# Recognition of a CDI immunity protein domain by a minibinder

The target was a CDI immunity protein domain-containing protein from Paenibacillaceae.

Target sequence: MNTVYDDKNKLILMYEEKGLEKGSVIDVLGDFVLEHDIVKVLEGFLNEYIERRDYMGVIYSDEYDVGDEGYFGENRVLFYYGVDDNYDIVSYKELYDYLQVACNFYIEKNSDKKDEINEYLLRIKSKYGIEE

Starting binder sequence: SNEIIKELIKALKENEDDVIKAAVLAIFYLMKNEDVDAELALELIEVLFEKLDEILADDDVSEDEKEDARSLRFILNKVFNKAVEKYEEEKANQ

Structure prediction before any mutation:
């Protein structure tokens, strides 16, 4: 193989394999997994709050009242990435599916974190009310 | 447009570091929404990578500023890949 492996492209392929195609979710989670502390990120999803930047972030719909101009539906999470007004809205179930892929990707490269990350995922699943 | 890219390159070379974030976001917008010269875009992108790497290597920069720089570099990598594809297309059509 004559080229340097691109971690972002591998993550994109993993999402494609699962049929998960919401690009803003993939880009934000890619940034989180590749550039930031995964444990801090998972605590944010568990607590349903992640510190935002003006050019990317995660917003839980419970920050809005019904009728507010920006309201995007009950029990929804909005992902935005970049300055181009692109965003994706997901249910808690969809978000959990995206998180599982991102965490599995991280674990493949950081297997010593597997048990800790999987514990966070179970707590998030419970918090979001997701049943098998 | 191309004129905006030239002005951003000039500002960055004059060590106006407060322009770095605005320039990353501008080239992201321009590459997505405008027909800009790929070679010129790559020139700006290269300067921006150098500036962001300087921030990340500077032990006096706070962790919050480094986190911001890492996320900006992540955006810039996406822009870079698109600019390389466009550059290669332009050369193939000569």
């Amino acid at each position: 193989m004559n080229t340097v492996y691109d971690d972002k492209n591998k993550l994109i392929l993993m999402y494609e394999e699962k049929g998960l195609e919401k690009g803003s979710v993939i880009d934000v989670l890619g940034d989180f997994v590749l550039e930031h502390d995964i444990v801090k990120v998972l605590e944010g999803f568990l607590n349903e709050y992640i510190e935002r930047r003006d050019y990317m972030g995660v917003i839980y719909s419970d920050e809005y009242d019904v009728g507010d101009e920006g309201y995007f539906g009950e029990n929804r999470v909005l992902f935005y990435y970049g300055v181009d007004d692109n965003y994706d809205i997901v249910s808690y179930k969809e978000l959990y599916d995206y998180l599982q892929v991102a965490c599995n990707f991280y674990i493949e490269k950081n297997s010593d974190k597997k048990d800790e990350i999987n514990e966070y995922l179970l707590r998030i699943k419970s918090k979001y009310g997701i049943e098998e | 447009s191309n004129e905006i890219i030239k002005e951003l390159i000039k500002a960055l070379k004059e060590n106006e570091d407060d322009v770095i974030k605005a320039a990353v976001l501008a080239i992201f917008y321009l590459m997505k929404n405008e027909d800009v010269d790929a070679e010129l875009a790559l020139e700006l992108i290269e300067v921006l990578f150098e500036k962001l790497d300087e921030i990340l290597a500077d032990d006096d920069v706070s962790e919050d500023e480094k986190e911001d720089a890492r996320s900006l570099r992540f955006i810039l990598n996406k822009v870079f890949n698109k600019a390389v594809e466009k550059y290669e297309e332009e050369k193939a059509n000569q």

All structures and binding outcomes described here were computed, and none came from an experiment.

## Round 1: D68Y

The binder with D68Y was predicted to fall far short of the template, the best design so far and at this point the starting sequence. On binder helix 4, D68 had formed a salt bridge with target R53 and hydrogen-bonded to target Y55. The variant could not be placed reliably on the target, perhaps because a bulky, neutral ring suited this site less than a small acid.

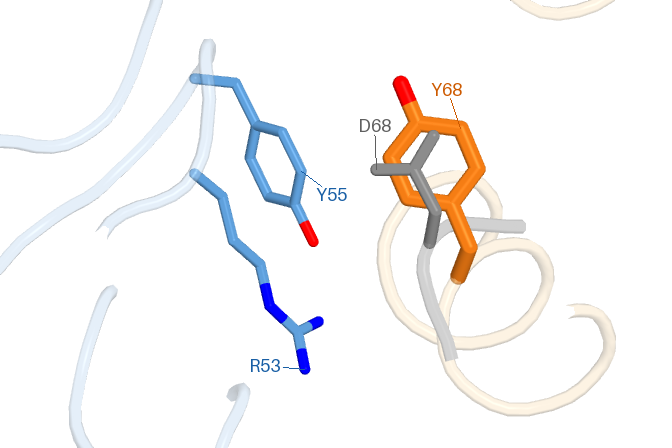
D68Y beside target R53 and Y55, with the old side chain gray, the new one orange and the target's residues blue. Throughout, dashed lines are the polar contacts of just the one model drawn; the text follows the consensus of the predictions, so the two can differ.

## Round 2: L25M + S71Y + F74R + I75W

The modelled grip of the L25M + S71Y + F74R + I75W variant loosened greatly. In the template, binder L25, S71 and I75 all lay against target Y55, while F74 covered the target helix bearing G30 and D31. No dependable binding mode emerged. Larger side chains may have crowded this surface, but no single mutation could be blamed.

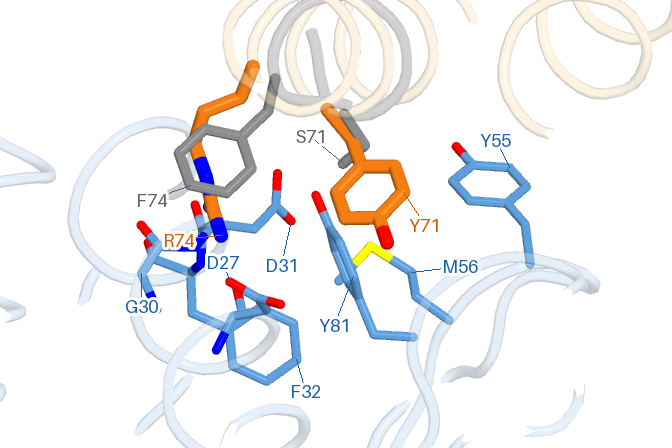
F74R and S71Y, overlaid on the template's pose, near target D31, Y55 and Y81.

## Round 3: R73M

R73M seemed to hurt predicted binding. Binder R73, on helix 4, had paired with target E35. Methionine offered length without charge, and the variant's placement became uncertain, suggesting that the salt bridge helped to position the helix.

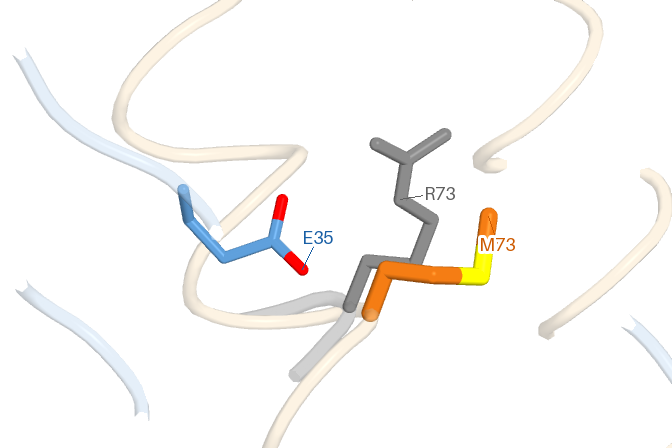
R73M beside target E35.

## Round 4: E67Q + R73F

Relative to the template, E67Q + R73F probably bound worse, according to the prediction. Both mutations removed charges used in salt bridges, binder E67 with target R53 and binder R73 with target E35. The complex was again poorly defined. Losing the arginine might have been sufficient, as in round 3, so the effect of E67Q remained unknown.

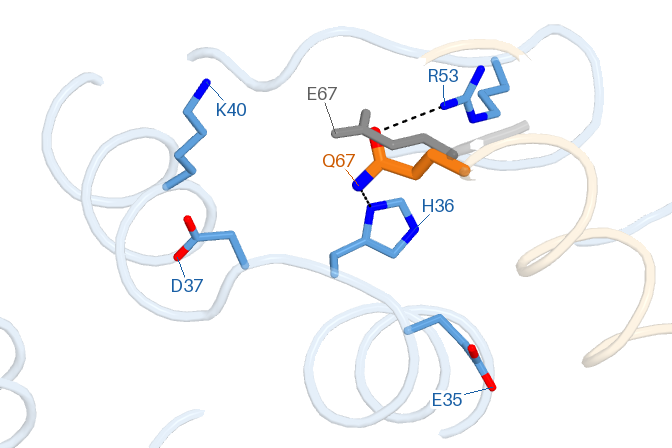
E67Q near target H36, K40 and R53.

## Round 5: D68E

The binder with D68E was predicted to outbind the template, and replaced it. Longer by a methylene group, glutamate kept a hydrogen bond to target Y55 and rested against target R53. Binder D64 now supplied the salt bridge to R53 in place of positions 67 and 68. The extra reach may have allowed a better arrangement of acids around that arginine.

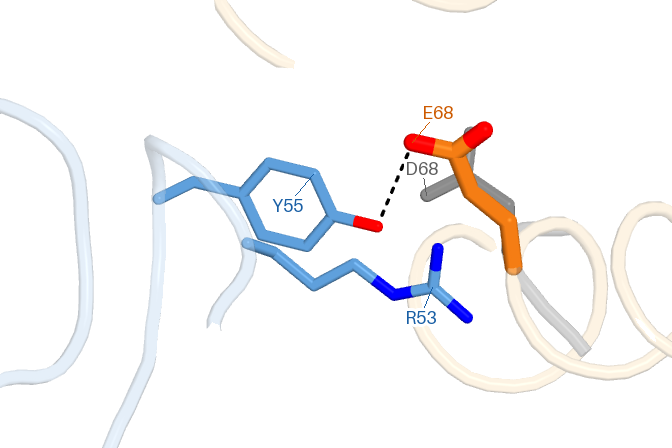
D68E beside target R53 and Y55.

## Round 6: F28V + E68Q + S71N + I75V

The computed grip of the F28V + E68Q + S71N + I75V variant weakened sharply. Together, these mutations shrank the side chains touching target G82, Y55 and Y81, neutralized the acid beside target R53, and enlarged the serine bonded to target D31 and H36. With no trustworthy model of the complex, their effects could not be separated.

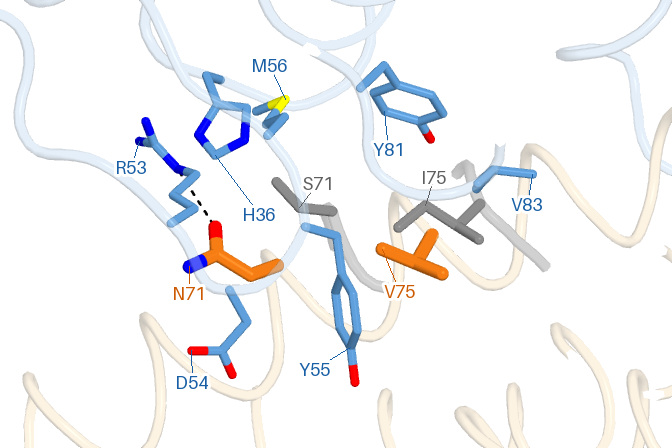
S71N and I75V near target H36, Y55 and Y81.

## Round 7: F74Y + K78N

F74Y + K78N appeared to help binding in the prediction, and both entered the template. Binder Y74 kept much of phenylalanine's broad footprint, including target G30, whose lack of a side chain leaves room for a ring. It also hydrogen-bonded to target K8 and the backbone of D27 and D31.

Next to it on helix 4, binder N78 exchanged lysine's salt bridge with target D27 for hydrogen bonds to target K8 and Y81. This polar network plausibly explained the gain, although neither mutation was tested alone.

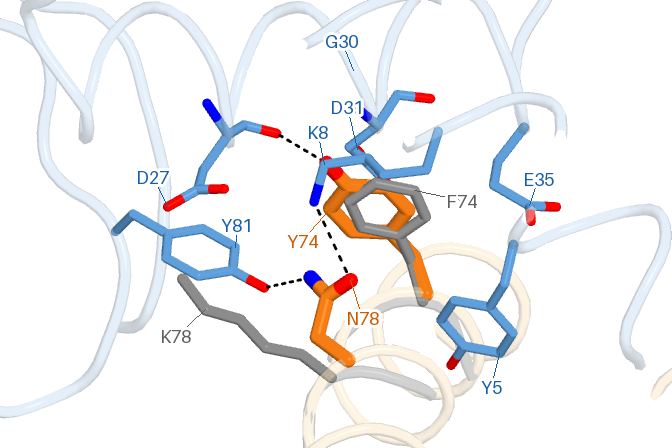
F74Y and K78N among target K8, D27, G30, D31 and Y81.

## Round 8: E67W

Relative to the template, E67W was expected to bind about the same, and it was not kept. Binder E67 had been touching target H36 and pairing with target K40. Tryptophan retained H36 and reached target V41, so nonpolar contact may have compensated for the lost salt bridge.

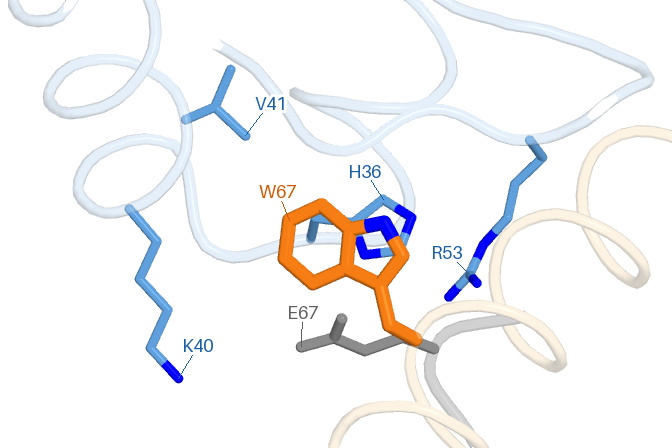
E67W near target H36, K40 and V41.

## Round 9: F80P

The binder with F80P underperformed the template in the prediction. Binder F80 had leaned on target M1, whereas proline made no lasting contact, and binder F49 lost M1 as well. Proline also lacks the amide hydrogen needed for helical hydrogen bonding, so it may have disturbed helix 4.

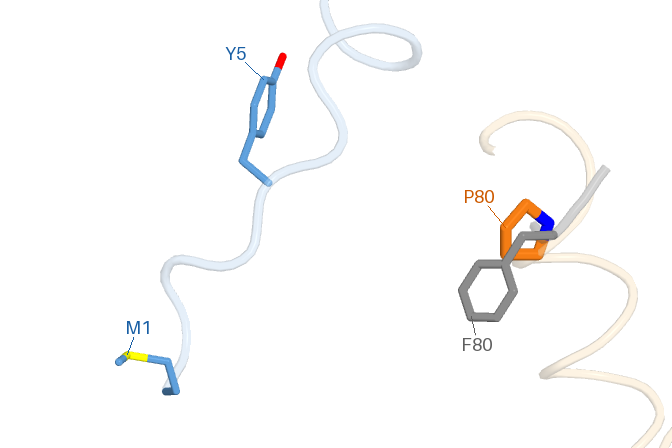
F80P near target M1 and Y5.

## Round 10: I75V

The predicted grip of the I75V variant tightened, making it the new template. Valine stayed against target Y55 and Y81 but no longer reached M56. Binder D64 lost target R53, while on helix 2, binder Y29 and K32 gained packing against target V83 and D84. Removing a methyl group may have let the helices settle more favorably. The result also suggested that I75V had not been the problem in round 6.

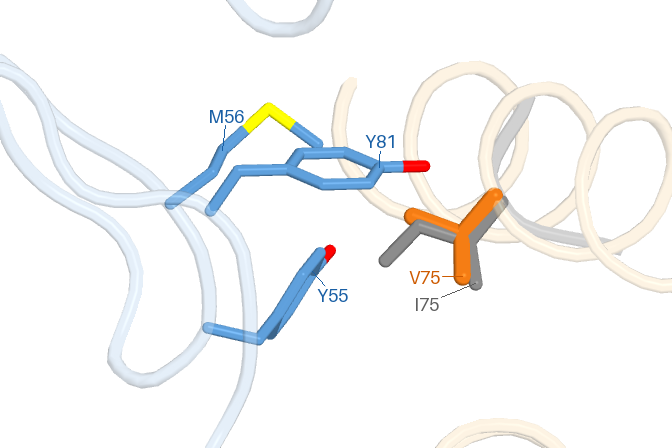
I75V beside target Y55, M56 and Y81.

## Round 11: S71Q

S71Q seemed to hurt modelled binding severely. Binder S71 had hydrogen-bonded to target D31 and H36 while touching Y55. Glutamine is also polar, yet the variant found no convincing placement. Size was the likely obstacle, consistent with the larger residues tried here in rounds 2 and 6.

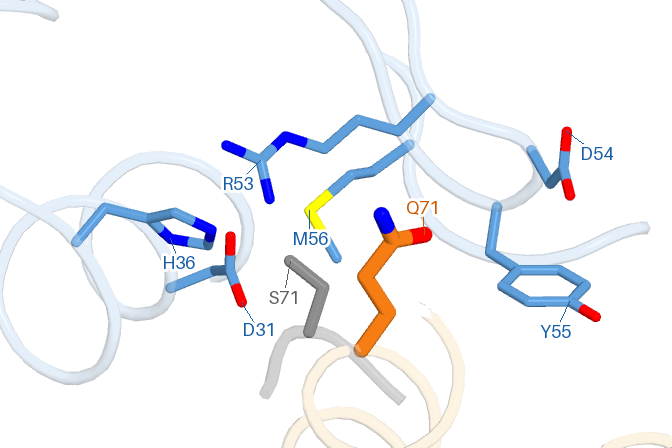
S71Q among target D31, H36, R53 and Y55.

## Round 12: N81A

Compared with the template, N81A probably bound about equally well in the model, and it was set aside. Both asparagine and alanine at this position on binder helix 4 touched target Y5, so the amide apparently contributed little.

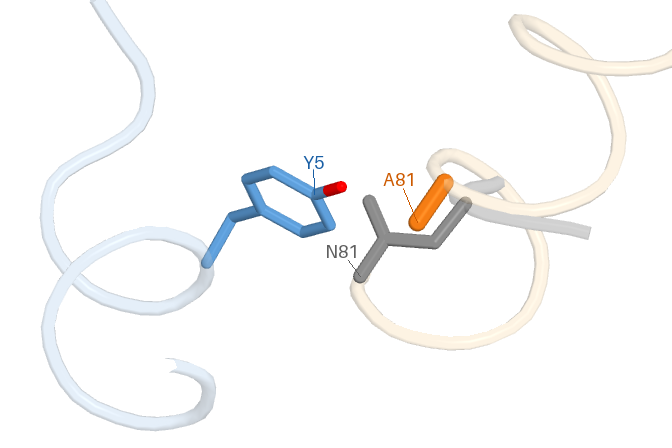
N81A beside target Y5.

## Round 13: Y74L

The binder with Y74L was predicted to trail the template by a wide margin. Leucine touched target Y5, D31 and E35, but lost tyrosine's hydrogen bonds and its packing against target K8, D27, G30, L34 and Y81. Hydrophobicity alone was apparently insufficient where a broad, flat ring had fitted.

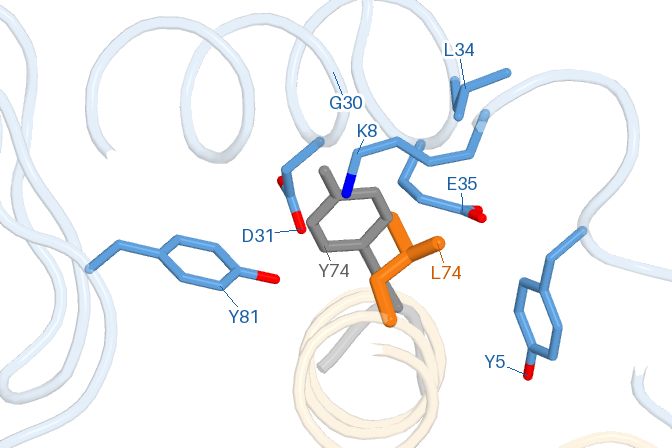
Y74L among target Y5, K8, G30, D31 and E35.

## Round 14: Y29Q + F49A + Y74H + N81H

The calculated grip of the Y29Q + F49A + Y74H + N81H variant loosened greatly. Binder Q29 and H81 preserved contact with target V83 and Y5, respectively, and position 49 had no persistent target contact before or after.

Binder H74 still hydrogen-bonded to target K8 but lost D27, G30 and L34, and the salt bridge from binder R73 to target E35 disappeared. The smaller ring was a plausible cause, though the other mutations could have contributed.

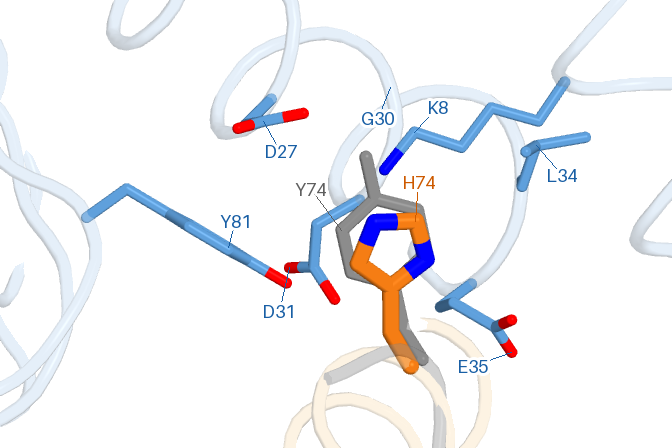
Y74H among target K8, D27, G30, D31 and Y81.

## Round 15: F28M

F28M seemed not to matter for predicted binding, and the template stood. On binder helix 2, methionine lay against target Y81 and G82 just as phenylalanine had. This patch apparently accepted a sizeable nonpolar side chain with or without a ring.

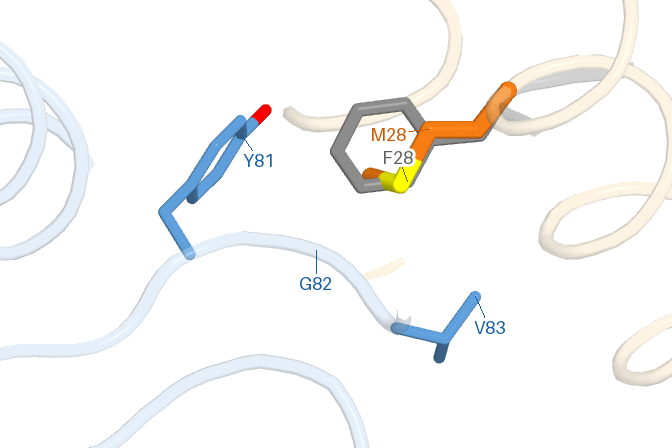
F28M near target Y81, G82 and V83.

## Round 16: S71K + Y74N

Relative to the template, S71K + Y74N was expected to bind far worse. The pair put a long cation in the serine's place between target D31 and H36, and removed the ring covering target G30. No reliable complex resulted. Given rounds 11 and 13, either mutation might have sufficed.

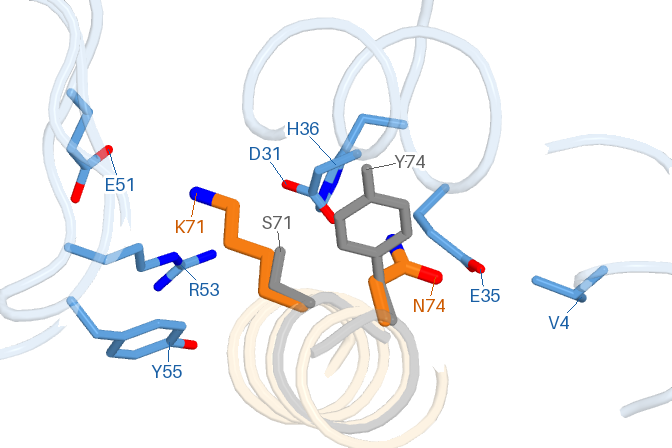
S71K and Y74N, overlaid on the template's pose, near target D31, E35, H36 and Y55.

## Round 17: Y74E

The binder with Y74E was computed to underperform the template drastically, and its position on the target was unresolved. Besides giving up the ring, the mutation introduced a carboxylate where tyrosine had faced target D27, D31 and E35. Repulsion probably compounded the loss of packing.

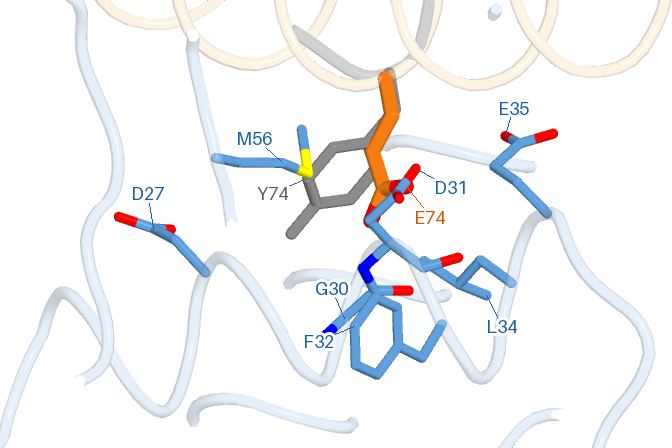
Y74E, overlaid on the template's pose, near target D27, G30, D31 and E35.

## Round 18: F28M + N33H + E67D + N81A

The modelled grip of the F28M + N33H + E67D + N81A variant tightened, and all four mutations were carried forward. Binder N33, on helix 2, had only grazed target D84, whereas histidine packed against it and formed a hydrogen bond. Binder D67 gave up glutamate's salt bridge with target K40, but touched target H36 and made a hydrogen bond to R53 involving the backbone.

Binder M28 and A81 kept their predecessors' contacts, and each had been neutral alone. N33H and E67D were therefore the likelier contributors, although neither was isolated.

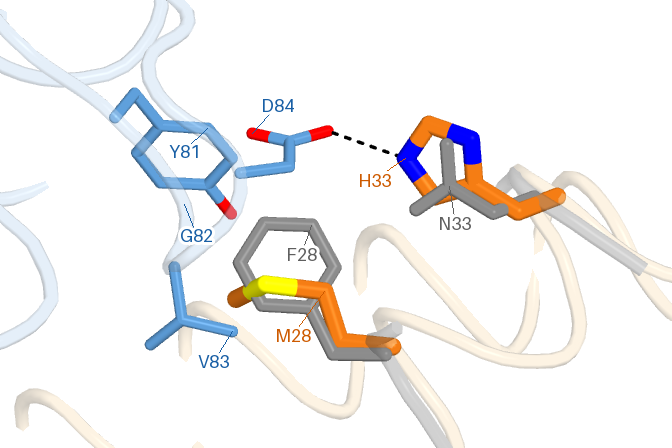
F28M and N33H along target Y81, G82, V83 and D84.

## Round 19: E68Y

E68Y appeared to hurt predicted binding greatly and was discarded. Tyrosine still lay against target R53 and Y55, and it replaced glutamate's close approach to the like-charged target D54 with a hydrogen bond. Elsewhere, binder K21 lost its packing on target Y55, and binder Y29 and H33 lost theirs on D84. The local contacts did not explain so large a drop, but the bulky ring may have displaced helix 2.

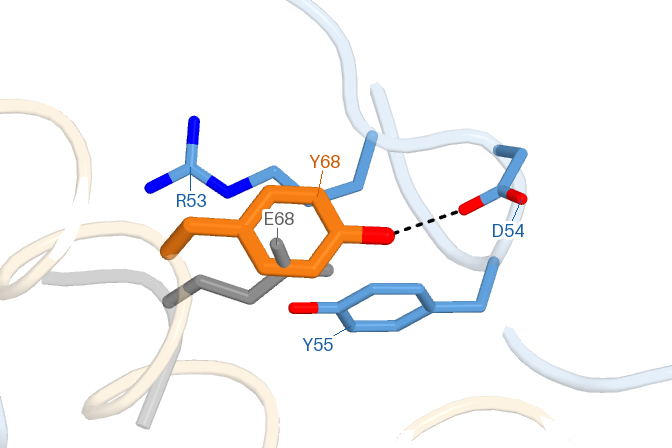
E68Y beside target R53, D54 and Y55.

## The final design

The best design came from round 18 and carried F28M + N33H + E67D + D68E + F74Y + I75V + K78N + N81A. It had a confidently modelled interface and was predicted to bind far better than the starting binder.

Final binder sequence: SNEIIKELIKALKENEDDVIKAAVLAIMYLMKHEDVDAELALELIEVLFEKLDEILADDDVSEDEKDEARSLRYVLNNVFAKAVEKYEEEKANQ

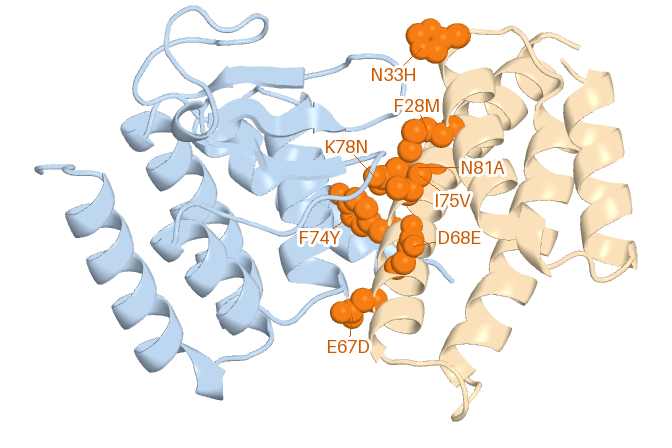
The final complex, with the target pale blue, the binder pale orange and side chains differing from the start as orange spheres.

## What the predictions favored

The predictions favored an interface centered on binder helix 4. Position 74 called for a large aromatic ring over target G30 and D31, best supplied by tyrosine accompanied by N78, with both hydrogen-bonding to target K8. Position 71 favored a small serine between target D31 and H36, and position 73 an arginine paired with target E35. An acid suited position 68, beside target R53 and Y55, with glutamate ahead of aspartate. Valine surpassed isoleucine at position 75, against target Y55 and Y81.

Binder helix 2 provided the supporting surface. K21 and L25, the former never varied, flanked target Y55, while K32 and H33 offered polar partners to target D84. Position 28 accepted phenylalanine or methionine, and positions 67 and 81 on helix 4 also tolerated substitution.

The predictions argued against tyrosine at binder position 68, larger side chains at 71, loss of the positive charge at 73, smaller or charged residues at 74, and proline at 80.